Target, a DUF3081 domain-containing protein: MKHTLLRIANELNELILHSDARIECQFARHNDETFTVYLLHFDDRYELCISHLSISTNYSDEEAQEIYEQMKRVIAGEELINE

Starting antibody Fv: VH: EVQLVESGGGLVQPGGSLRLSCAASGFTSSNYVMHWVRQAPGKGLEWVASINLKDLITYYADSVKGRFTISADTSKNTAYLQMNSLRAEDTAVYYCARTRARPVPKTDDPGNYWGQGTLVTVSS VL: DIQMTQSPSSLSASVGDRVTITCRASQSLITDFAWYQQKPGKAPKLLIYSATRLASGVPSRFSGSRSGTDFTLTISSLQPEDFATYYCQQYDFLSARLTFGQGTKVEIK

Predicted complex (target, then binder):
């Protein structure tokens, strides 16, 4: 999963370069075995003007891929992050 | 209605151990964070620990690191606090609380919920 | 680390007074901010969420406002049931950390 998260983070950064959306990507280490990729989306339609999606090392490949596809739609301006 | 019920409080000697439980009901998502917050007699609120129910990543206040362990059983919607090496200053009412794991679009549900607390007394 | 500085630590007021309590937060990027009321022997009760939104069942005399990292709870006309201790709370979504102000005890004059 760590290699998959690094690949996803790099791909997200490339997508962000070509987007008009206010997006930040963060790669965070929590401990030796636990890492998280965060996508931060700044938009006034959110209650707090910001929300995020995340993928952590304990996620399955299927969960990670589903969230990554959602992240791509958010970067493209196609949807907001919801519950 | 979201409800949080703490249990497991009691009297324990210094150096002892105690395990608290927080049973949650009225919601079905794992996109929440469960917290333990304590209040010593006559004092303010102090955050103790948190666990994200989806990724199970845990967070601790410096005052309890190495002594307390937060955990969750997501199939039971229950969070736990294992308290070891207890000290007199750990005497408090322990509240369980729940928050969202992330901000959402505008809603009338605040997402913040508290239990009624369980008393832990650490005394000789 | 997020730090919350709440003031005043206590105040004395009469029924009908306008009461203002402030909190200053250190920097944080993805945070939620709330105000709680607590009476002796009771759990904290949510008053304001998302810095400015009234919780269900909270009287309209309570309001919250934000300017940058400065947050204000206002009671426009204090009522007998409002004598309590008030706490501000910040929640950092990335670190899952709750941070509380030290509390403001509102007492009858």
């Amino acid at each position: 999963m760590k290699h998959t998260l690094l690949r996803i983070a790099n791909e997200l950064n490339e997508l962000i370069l070509h987007s008009d959306a206010r997006i930040e990507c963060q790669f965070a280490r929590h401990n030796d075995e636990t890492f998280t990729v965060y996508l931060l989306h700044f938009d006034d339609r959110y209650e707090l003007c910001i929300s995020h999606l995340s993928i952590s090392t304990n996620y399955s490949d299927e969960e990670a891929q589903e969230i990554y596809e959602q992240m791509k739609r958010v970067i493209a301006g196609e949807e907001l992050i919801n519950e | 209605e979201v409800q949080l019920v703490e249990s497991g409080g009691g009297l324990v000697q210094p150096g002892g151990s105690l395990r608290l439980s927080c049973a949650a009901s009225g919601f079905t998502s794992s996109n929440y964070v469960m917290h333990w917050v304590r209040q010593a007699p006559g004092k303010g609120l102090e955050w103790v620990a948190s666990i994200n129910l989806k990724d199970l990543i845990t967070y601790y206040a410096d005052s309890v690191k190495g002594r307390f362990t937060i955990s969750a059983d997501t199939s039971k919607n229950t969070a736990y606090l294992q308290m070891n090496s207890l000290r007199a200053e750990d005497t408090a009412v322990y509240y369980c609380a729940r928050t969202r794991a992330r901000p959402v679009p505008k809603t009338d549900d605040p997402g913040n919920y508290w239990g009624q607390g369980t008393l832990v007394t650490v005394s000789s | 680390d997020i730090q919350m500085t709440q003031s005043p630590s206590s105040l004395s007021a009469s029924v009908g007074d306008r009461v203002t309590i402030t909190c200053r937060a250190s920097q944080s990027l993805i945070t939620d901010f709330a105000w709680y009321q607590q009476k002796p022997g009771k759990a904290p009760k949510l008053l304001i969420y998302s810095a400015t939104r009234l919780a269900s069942g909270v009287p309209s005399r309570f309001s919250g406002s934000r300017s940058g990292t400065d947050f204000t709870l206002t009671i426009s006309s204090l009522q007998p049931e409002d004598f309590a201790t008030y706490y501000c709370q910040q929640y950092d979504f990335l670190s899952a950390r709750l941070t509380f102000g030290q509390g403001t005890k509102v007492e009858i004059k």

The site consists mainly of strands, carrying His30, Tyr38, Leu40, Ile50 and His52, and loops, carrying Tyr46, Glu47, Leu48, Asn58, Tyr59 and Asn82. At the start, CDR-H3 and the light-chain loops gather around the stretch from Tyr46 to His52, while CDR-H2 meets His30, Asn58 and Tyr59. Binder residues are prefixed H: (heavy) or L: (light), target residues have no prefix, and numbering is sequential along each chain. All structures and outcomes here are computed predictions, and real binding may differ.

The first variant combines H:Ile57→Leu in CDR-H2 with L:Phe93→Tyr in CDR-L3. The isoleucine rests against His30 and Thr34, and the phenylalanine against Leu48. The variant comes out about level with the starting design, which remains the baseline, the best design so far. Both new residues keep the same partners, as suits such conservative changes.

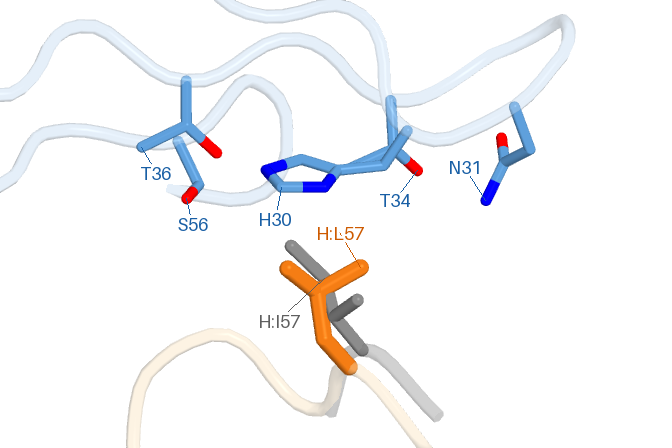
H:Ile57→Leu near His30 and Thr34, with the old side chain gray, the new one orange and target residues blue. Throughout, dashed lines are the polar contacts of just the one model drawn; only those that persist from model to model count as bonds in the text.

H:Leu56→Tyr replaces a CDR-H2 residue that only grazes Asn58, and L:Phe93→Trp enlarges the ring on Leu48. The prediction is again essentially unchanged. H:Tyr56 finds no stable partner, while L:Trp93 lies against Tyr38, Leu40 and His52. Contacts lost elsewhere, with Glu47, Leu48 and Ile50, may offset that packing.

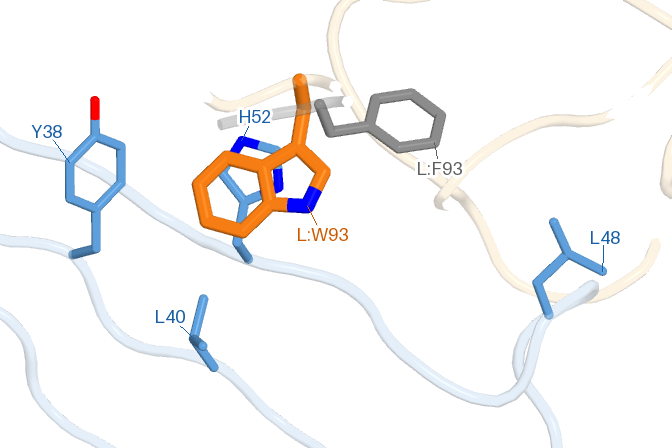
L:Phe93→Trp among Tyr38, Leu40, Leu48 and His52.

In CDR-H2, H:Lys54→Val and H:Ile57→Leu alter the residues lying on Tyr59 and on His30 and Thr34, respectively. This pair roughly ties with the baseline and is not kept. H:Val54 scarcely reaches Tyr59, H:Leu57 retains both partners, and the binder's H:Tyr59 gains contact with His30. The lysine's packing appears dispensable in this setting.

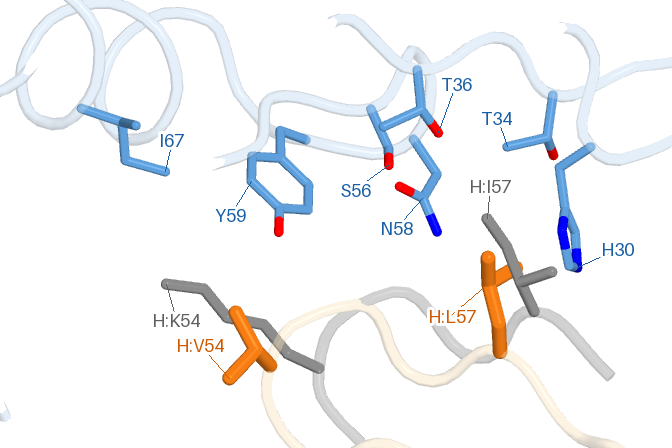
H:Ile57→Leu and H:Lys54→Val with His30, Thr34, Asn58 and Tyr59.

H:Pro105→Glu changes a CDR-H3 residue set against Tyr46 and Asn82, and L:Thr31→Trp a CDR-L1 residue that just brushes Leu48. The variant comes out ahead in the prediction and becomes the baseline. L:Trp31 covers Leu40 and Ile50, and L:Leu94 also reaches Leu40. H:Glu105 only skims Tyr46, Leu80 and Ile81, and the heavy chain loses contacts, including the H:Arg100 salt bridge to Glu83. Burial of hydrophobic strand residues by the indole is the likelier source of the gain, though the mutations are not separated.

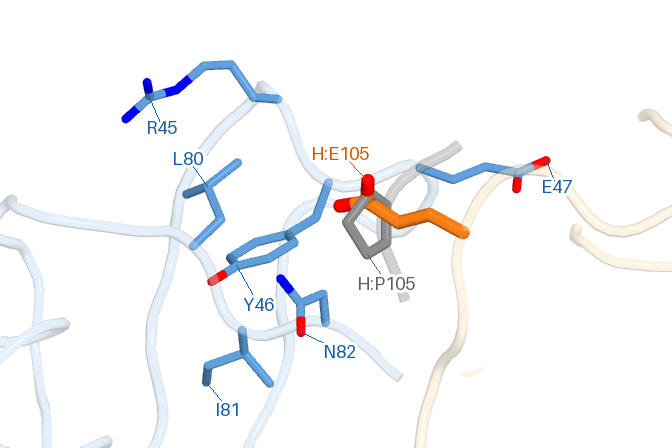
H:Pro105→Glu beside Tyr46, Leu80, Ile81 and Asn82.

The next variant pairs H:Ala101→Asn in CDR-H3 with L:Ser50→Tyr in CDR-L2. The alanine hardly meets His52, and the serine sits against Glu47. The prediction puts this variant far ahead, and both mutations are carried forward. H:Asn101 stays marginal, but L:Tyr50 spans Glu47 and Leu48. H:Glu105 now settles on Tyr46 and hydrogen-bonds to the Glu47 backbone, despite the nearby like charge. The ring's broader coverage of this loop plausibly outweighs the packing lost by L:Asp32 and L:Arg53.

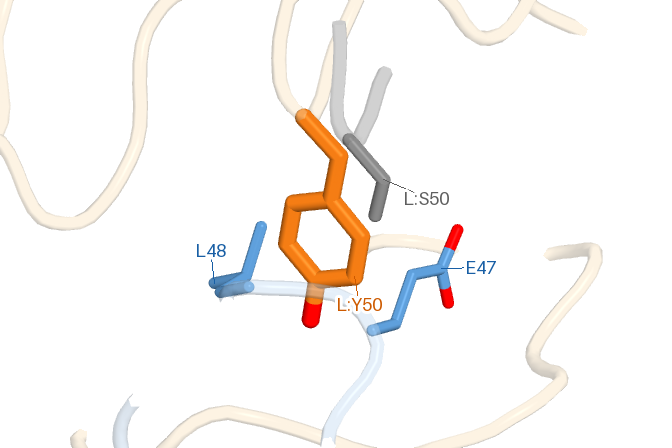
L:Ser50→Tyr next to Glu47 and Leu48.

H:Asp55→Gly, H:Arg102→His and L:Leu94→Asn are made together. The aspartate hydrogen-bonds with Ser56 and, through backbone, Asn58; the CDR-H3 arginine bonds to Asn82; and the CDR-L3 leucine nestles among Tyr38, Leu40 and His52. The variant falls far behind. It cannot be placed reliably on the target, so its contacts are unknown. A polar amide on a largely hydrophobic patch is one possible cause, and lost hydrogen bonds are another.

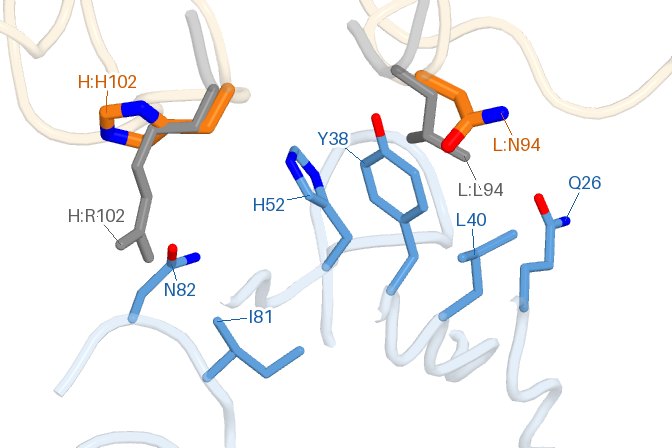
L:Leu94→Asn and H:Arg102→His, overlaid on the baseline pose, with Tyr38, Leu40, His52 and Asn82.

H:Lys54→Asn and H:Ile57→Gln put amides into CDR-H2. In this baseline the lysine lies on Tyr59 and forms a salt bridge with Glu63, while the isoleucine contacts His30 and Thr34. The result is far behind in the prediction, with no dependable binding arrangement. Since valine and leucine are tolerated here in the starting design, loss of nonpolar surface may matter, as may loss of the newer salt bridge.

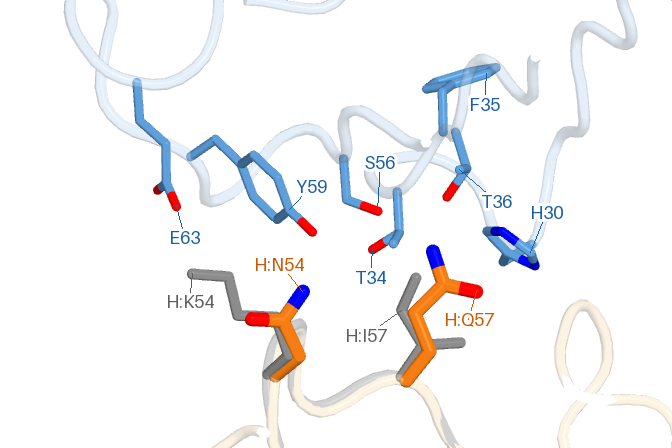
H:Ile57→Gln and H:Lys54→Asn, overlaid on the baseline pose, with His30, Thr34, Tyr59 and Glu63.

H:Glu105→Pro, L:Trp31→Thr and L:Tyr50→Ser return three positions to their starting residues. The glutamate engages Tyr46, Glu47 and Asn82, the tryptophan Leu40, Ile50, Ser51 and His52, and the tyrosine Glu47 and Leu48. This variant comes out far behind. Proline keeps Tyr46 and Asn82 without the hydrogen bonds, threonine only grazes Leu48, and serine meets Glu47 alone. H:Asn101 is still present, so it does not appear to sustain the earlier gains by itself.

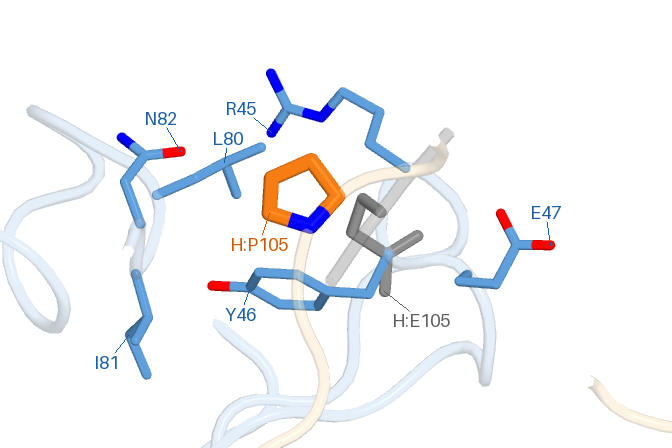
H:Glu105→Pro near Tyr46, Glu47 and Asn82, with the baseline binder overlaid on the variant's pose.

H:Lys54→Ser, H:Asp55→Ser and H:Glu105→Met remove charged side chains that contact, in turn, Tyr59 and Glu63, Ser56, and Tyr46, Glu47 and Asn82. The prediction places the variant behind the baseline. Both serines make backbone hydrogen bonds with Asn58, H:Ser54 also bonds to Tyr59, and methionine rests on Tyr46 and Leu80. These contacts probably fail to replace the salt bridge and the bonds to Ser56 and Glu47.

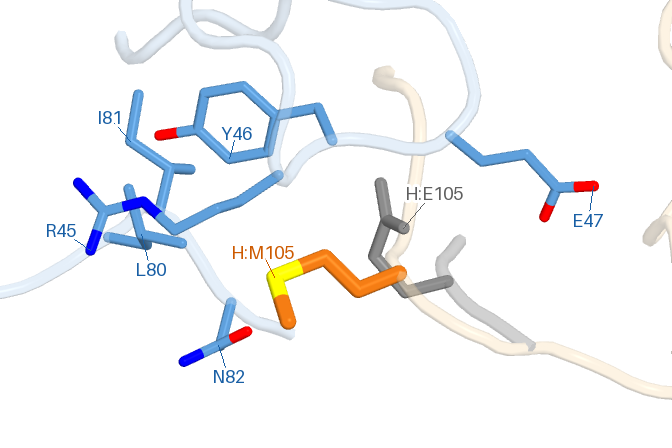
H:Glu105→Met with Tyr46, Glu47, Leu80 and Asn82.

L:Trp31→Ile and L:Tyr50→Ser replace the ring over Leu40 and Ile50 to His52 and the ring over Glu47 and Leu48. The pair lands far behind. Isoleucine makes only glancing contact with Leu48, serine retains just Glu47, and the unchanged H:Glu105 loses its hold on Tyr46 and the Glu47 backbone. The rings may therefore help position CDR-H3 as well as cover the target.

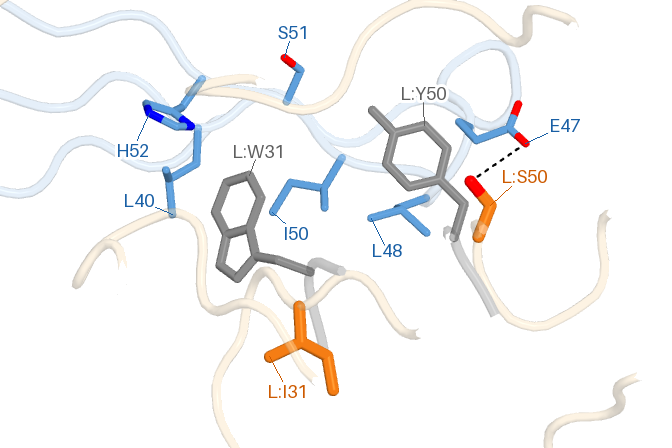
L:Trp31→Ile and L:Tyr50→Ser with Leu40, Glu47, Leu48, Ile50 and His52.

Another variant joins H:Glu105→Leu, at the contact with Tyr46, Glu47 and Asn82, to L:Trp31→Thr, at the patch around Leu40 and Ile50. It comes out behind by a wide margin. Leucine lies against Arg45, Tyr46 and Leu80, threonine scarcely reaches Leu48, and L:Leu94 loses Leu40. L:Tyr50 is retained but apparently cannot compensate for the two changes.

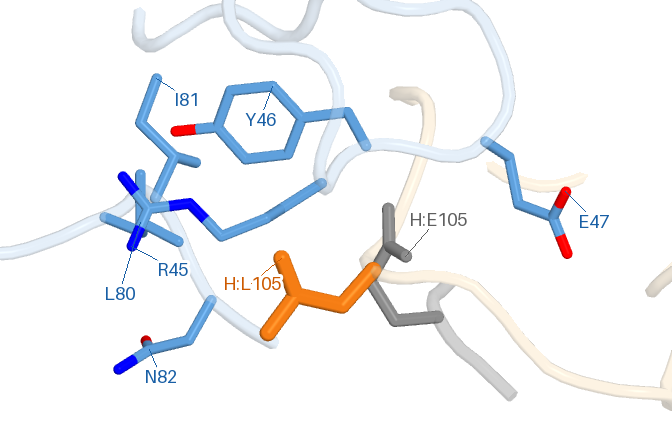
H:Glu105→Leu beside Arg45, Tyr46, Glu47 and Leu80.

H:Pro103→Phe changes a CDR-H3 residue resting on Leu48, and L:Arg53→Asn the CDR-L2 residue that forms a salt bridge with Glu47. In the prediction, the variant is far behind. Phenylalanine keeps Leu48 and adds a backbone hydrogen bond with Ser51, but asparagine hardly reaches Glu47, and H:Glu105 disengages from Tyr46 and Glu47. Either the missing positive charge or the loss of proline's rigidity could be responsible.

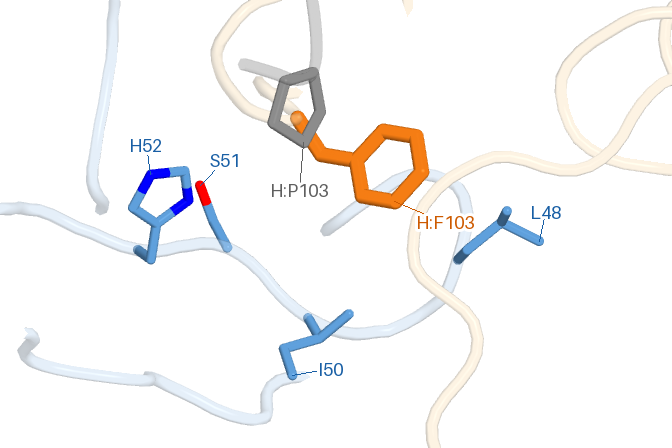
H:Pro103→Phe near Leu48, Ile50, Ser51 and His52.

H:Lys106→His in CDR-H3 accompanies L:Leu29→Arg and L:Phe33→Leu in CDR-L1. The lysine only brushes Glu47, the leucine lightly touches Phe42 and Ile50, and the phenylalanine has no consistent target contact. This variant comes out ahead and becomes the baseline. L:Arg29 forms a salt bridge with Glu24 and lies along Phe42, H:His106 makes a backbone hydrogen bond with Glu47, and L:Leu33 stays out of contact. Arginine's long stem and charged tip seem to suit an aromatic residue beside an acid, although the credit cannot be divided among the three.

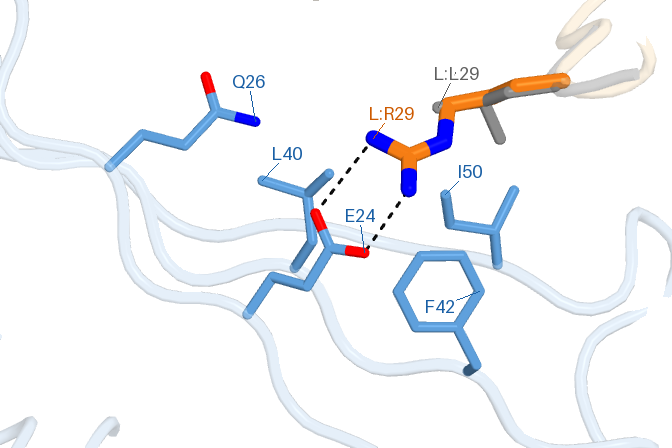
L:Leu29→Arg with Glu24, Phe42 and Ile50.

L:Tyr50→Phe removes the hydroxyl from the ring on Glu47 and Leu48, while L:Leu94→Asp replaces the side chain among Tyr38, Leu40 and His52. The variant drops far behind, and the prediction yields no trustworthy complex. As with asparagine at L:94, a polar group on this patch is a likely cause, but a role for the hydroxyl is not excluded.

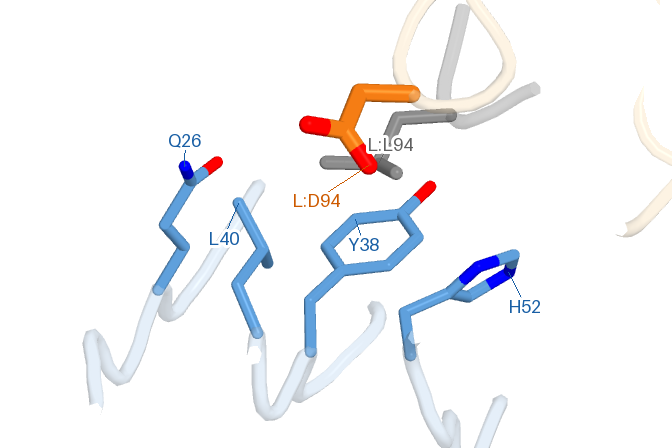
L:Leu94→Asp, overlaid on the baseline pose, with Gln26, Tyr38, Leu40 and His52.

H:Lys54→Tyr, H:Glu105→Asn and L:Arg29→Tyr alter the contacts with Tyr59 and Glu63, Tyr46 and Glu47, and Glu24 and Phe42, respectively. The combination comes out far behind. H:Tyr54 keeps both partners, with a hydrogen bond in place of the salt bridge, and H:Asn105 preserves the Tyr46 packing and Glu47 backbone bond. L:Tyr29 has no lasting contact. The lost charge pairs and Phe42 packing offer the simplest explanation.

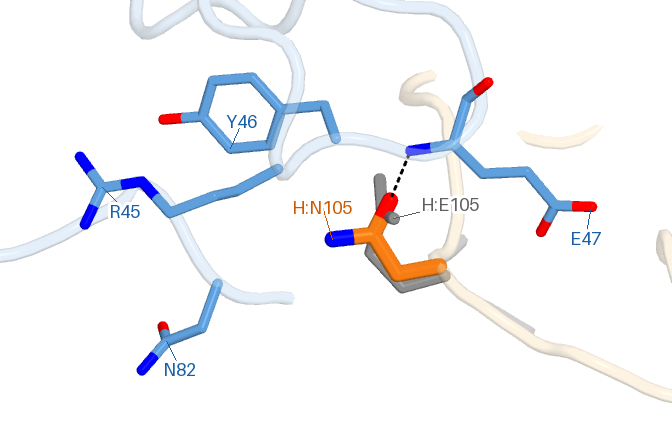
H:Glu105→Asn beside Arg45, Tyr46, Glu47 and Asn82.

The best design carries H:Ala101→Asn, H:Pro105→Glu, H:Lys106→His, L:Leu29→Arg, L:Thr31→Trp, L:Phe33→Leu and L:Ser50→Tyr. It comes out far ahead of the start in the prediction, with a confidently modelled interface.

Its sequence is: VH: EVQLVESGGGLVQPGGSLRLSCAASGFTSSNYVMHWVRQAPGKGLEWVASINLKDLITYYADSVKGRFTISADTSKNTAYLQMNSLRAEDTAVYYCARTRNRPVEHTDDPGNYWGQGTLVTVSS VL: DIQMTQSPSSLSASVGDRVTITCRASQSRIWDLAWYQQKPGKAPKLLIYYATRLASGVPSRFSGSRSGTDFTLTISSLQPEDFATYYCQQYDFLSARLTFGQGTKVEIK

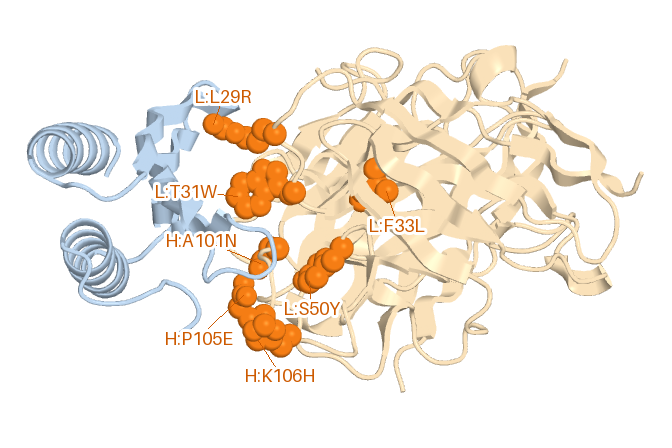
The whole final complex, with the target pale blue, the binder pale orange and side chains that differ from the start as orange spheres.

Against this target, the predictions favor broad nonpolar coverage of the strands and adjoining loop: tryptophan at L:31 over Leu40 and Ile50 to His52, leucine at L:94 among Tyr38, Leu40 and His52, and tyrosine at L:50 over Glu47 and Leu48. They also favor positive side chains facing the target's acids, with L:Arg29 at Glu24, L:Arg53 at Glu47 and H:Lys54 at Glu63. The heavy chain adds nonpolar contacts from H:Ile57 to His30 and H:Pro103 to Leu48, and hydrogen bonds from H:Asp55 to Ser56 and Asn58 and from H:Glu105 and H:His106 to Glu47. At H:105, hydrogen bonding may matter more than charge, since asparagine makes the same bond to the backbone.

The predictions disfavor variants that shrink the rings at L:31 and L:50, put polar residues at L:94 or H:57, or remove the salt bridges to Glu24, Glu47 and Glu63. Added bulk alone is not enough, as variants with new rings at H:54, H:56, H:103 or L:29 bring no gain. Because every variant changes several residues, each single-position preference remains an inference.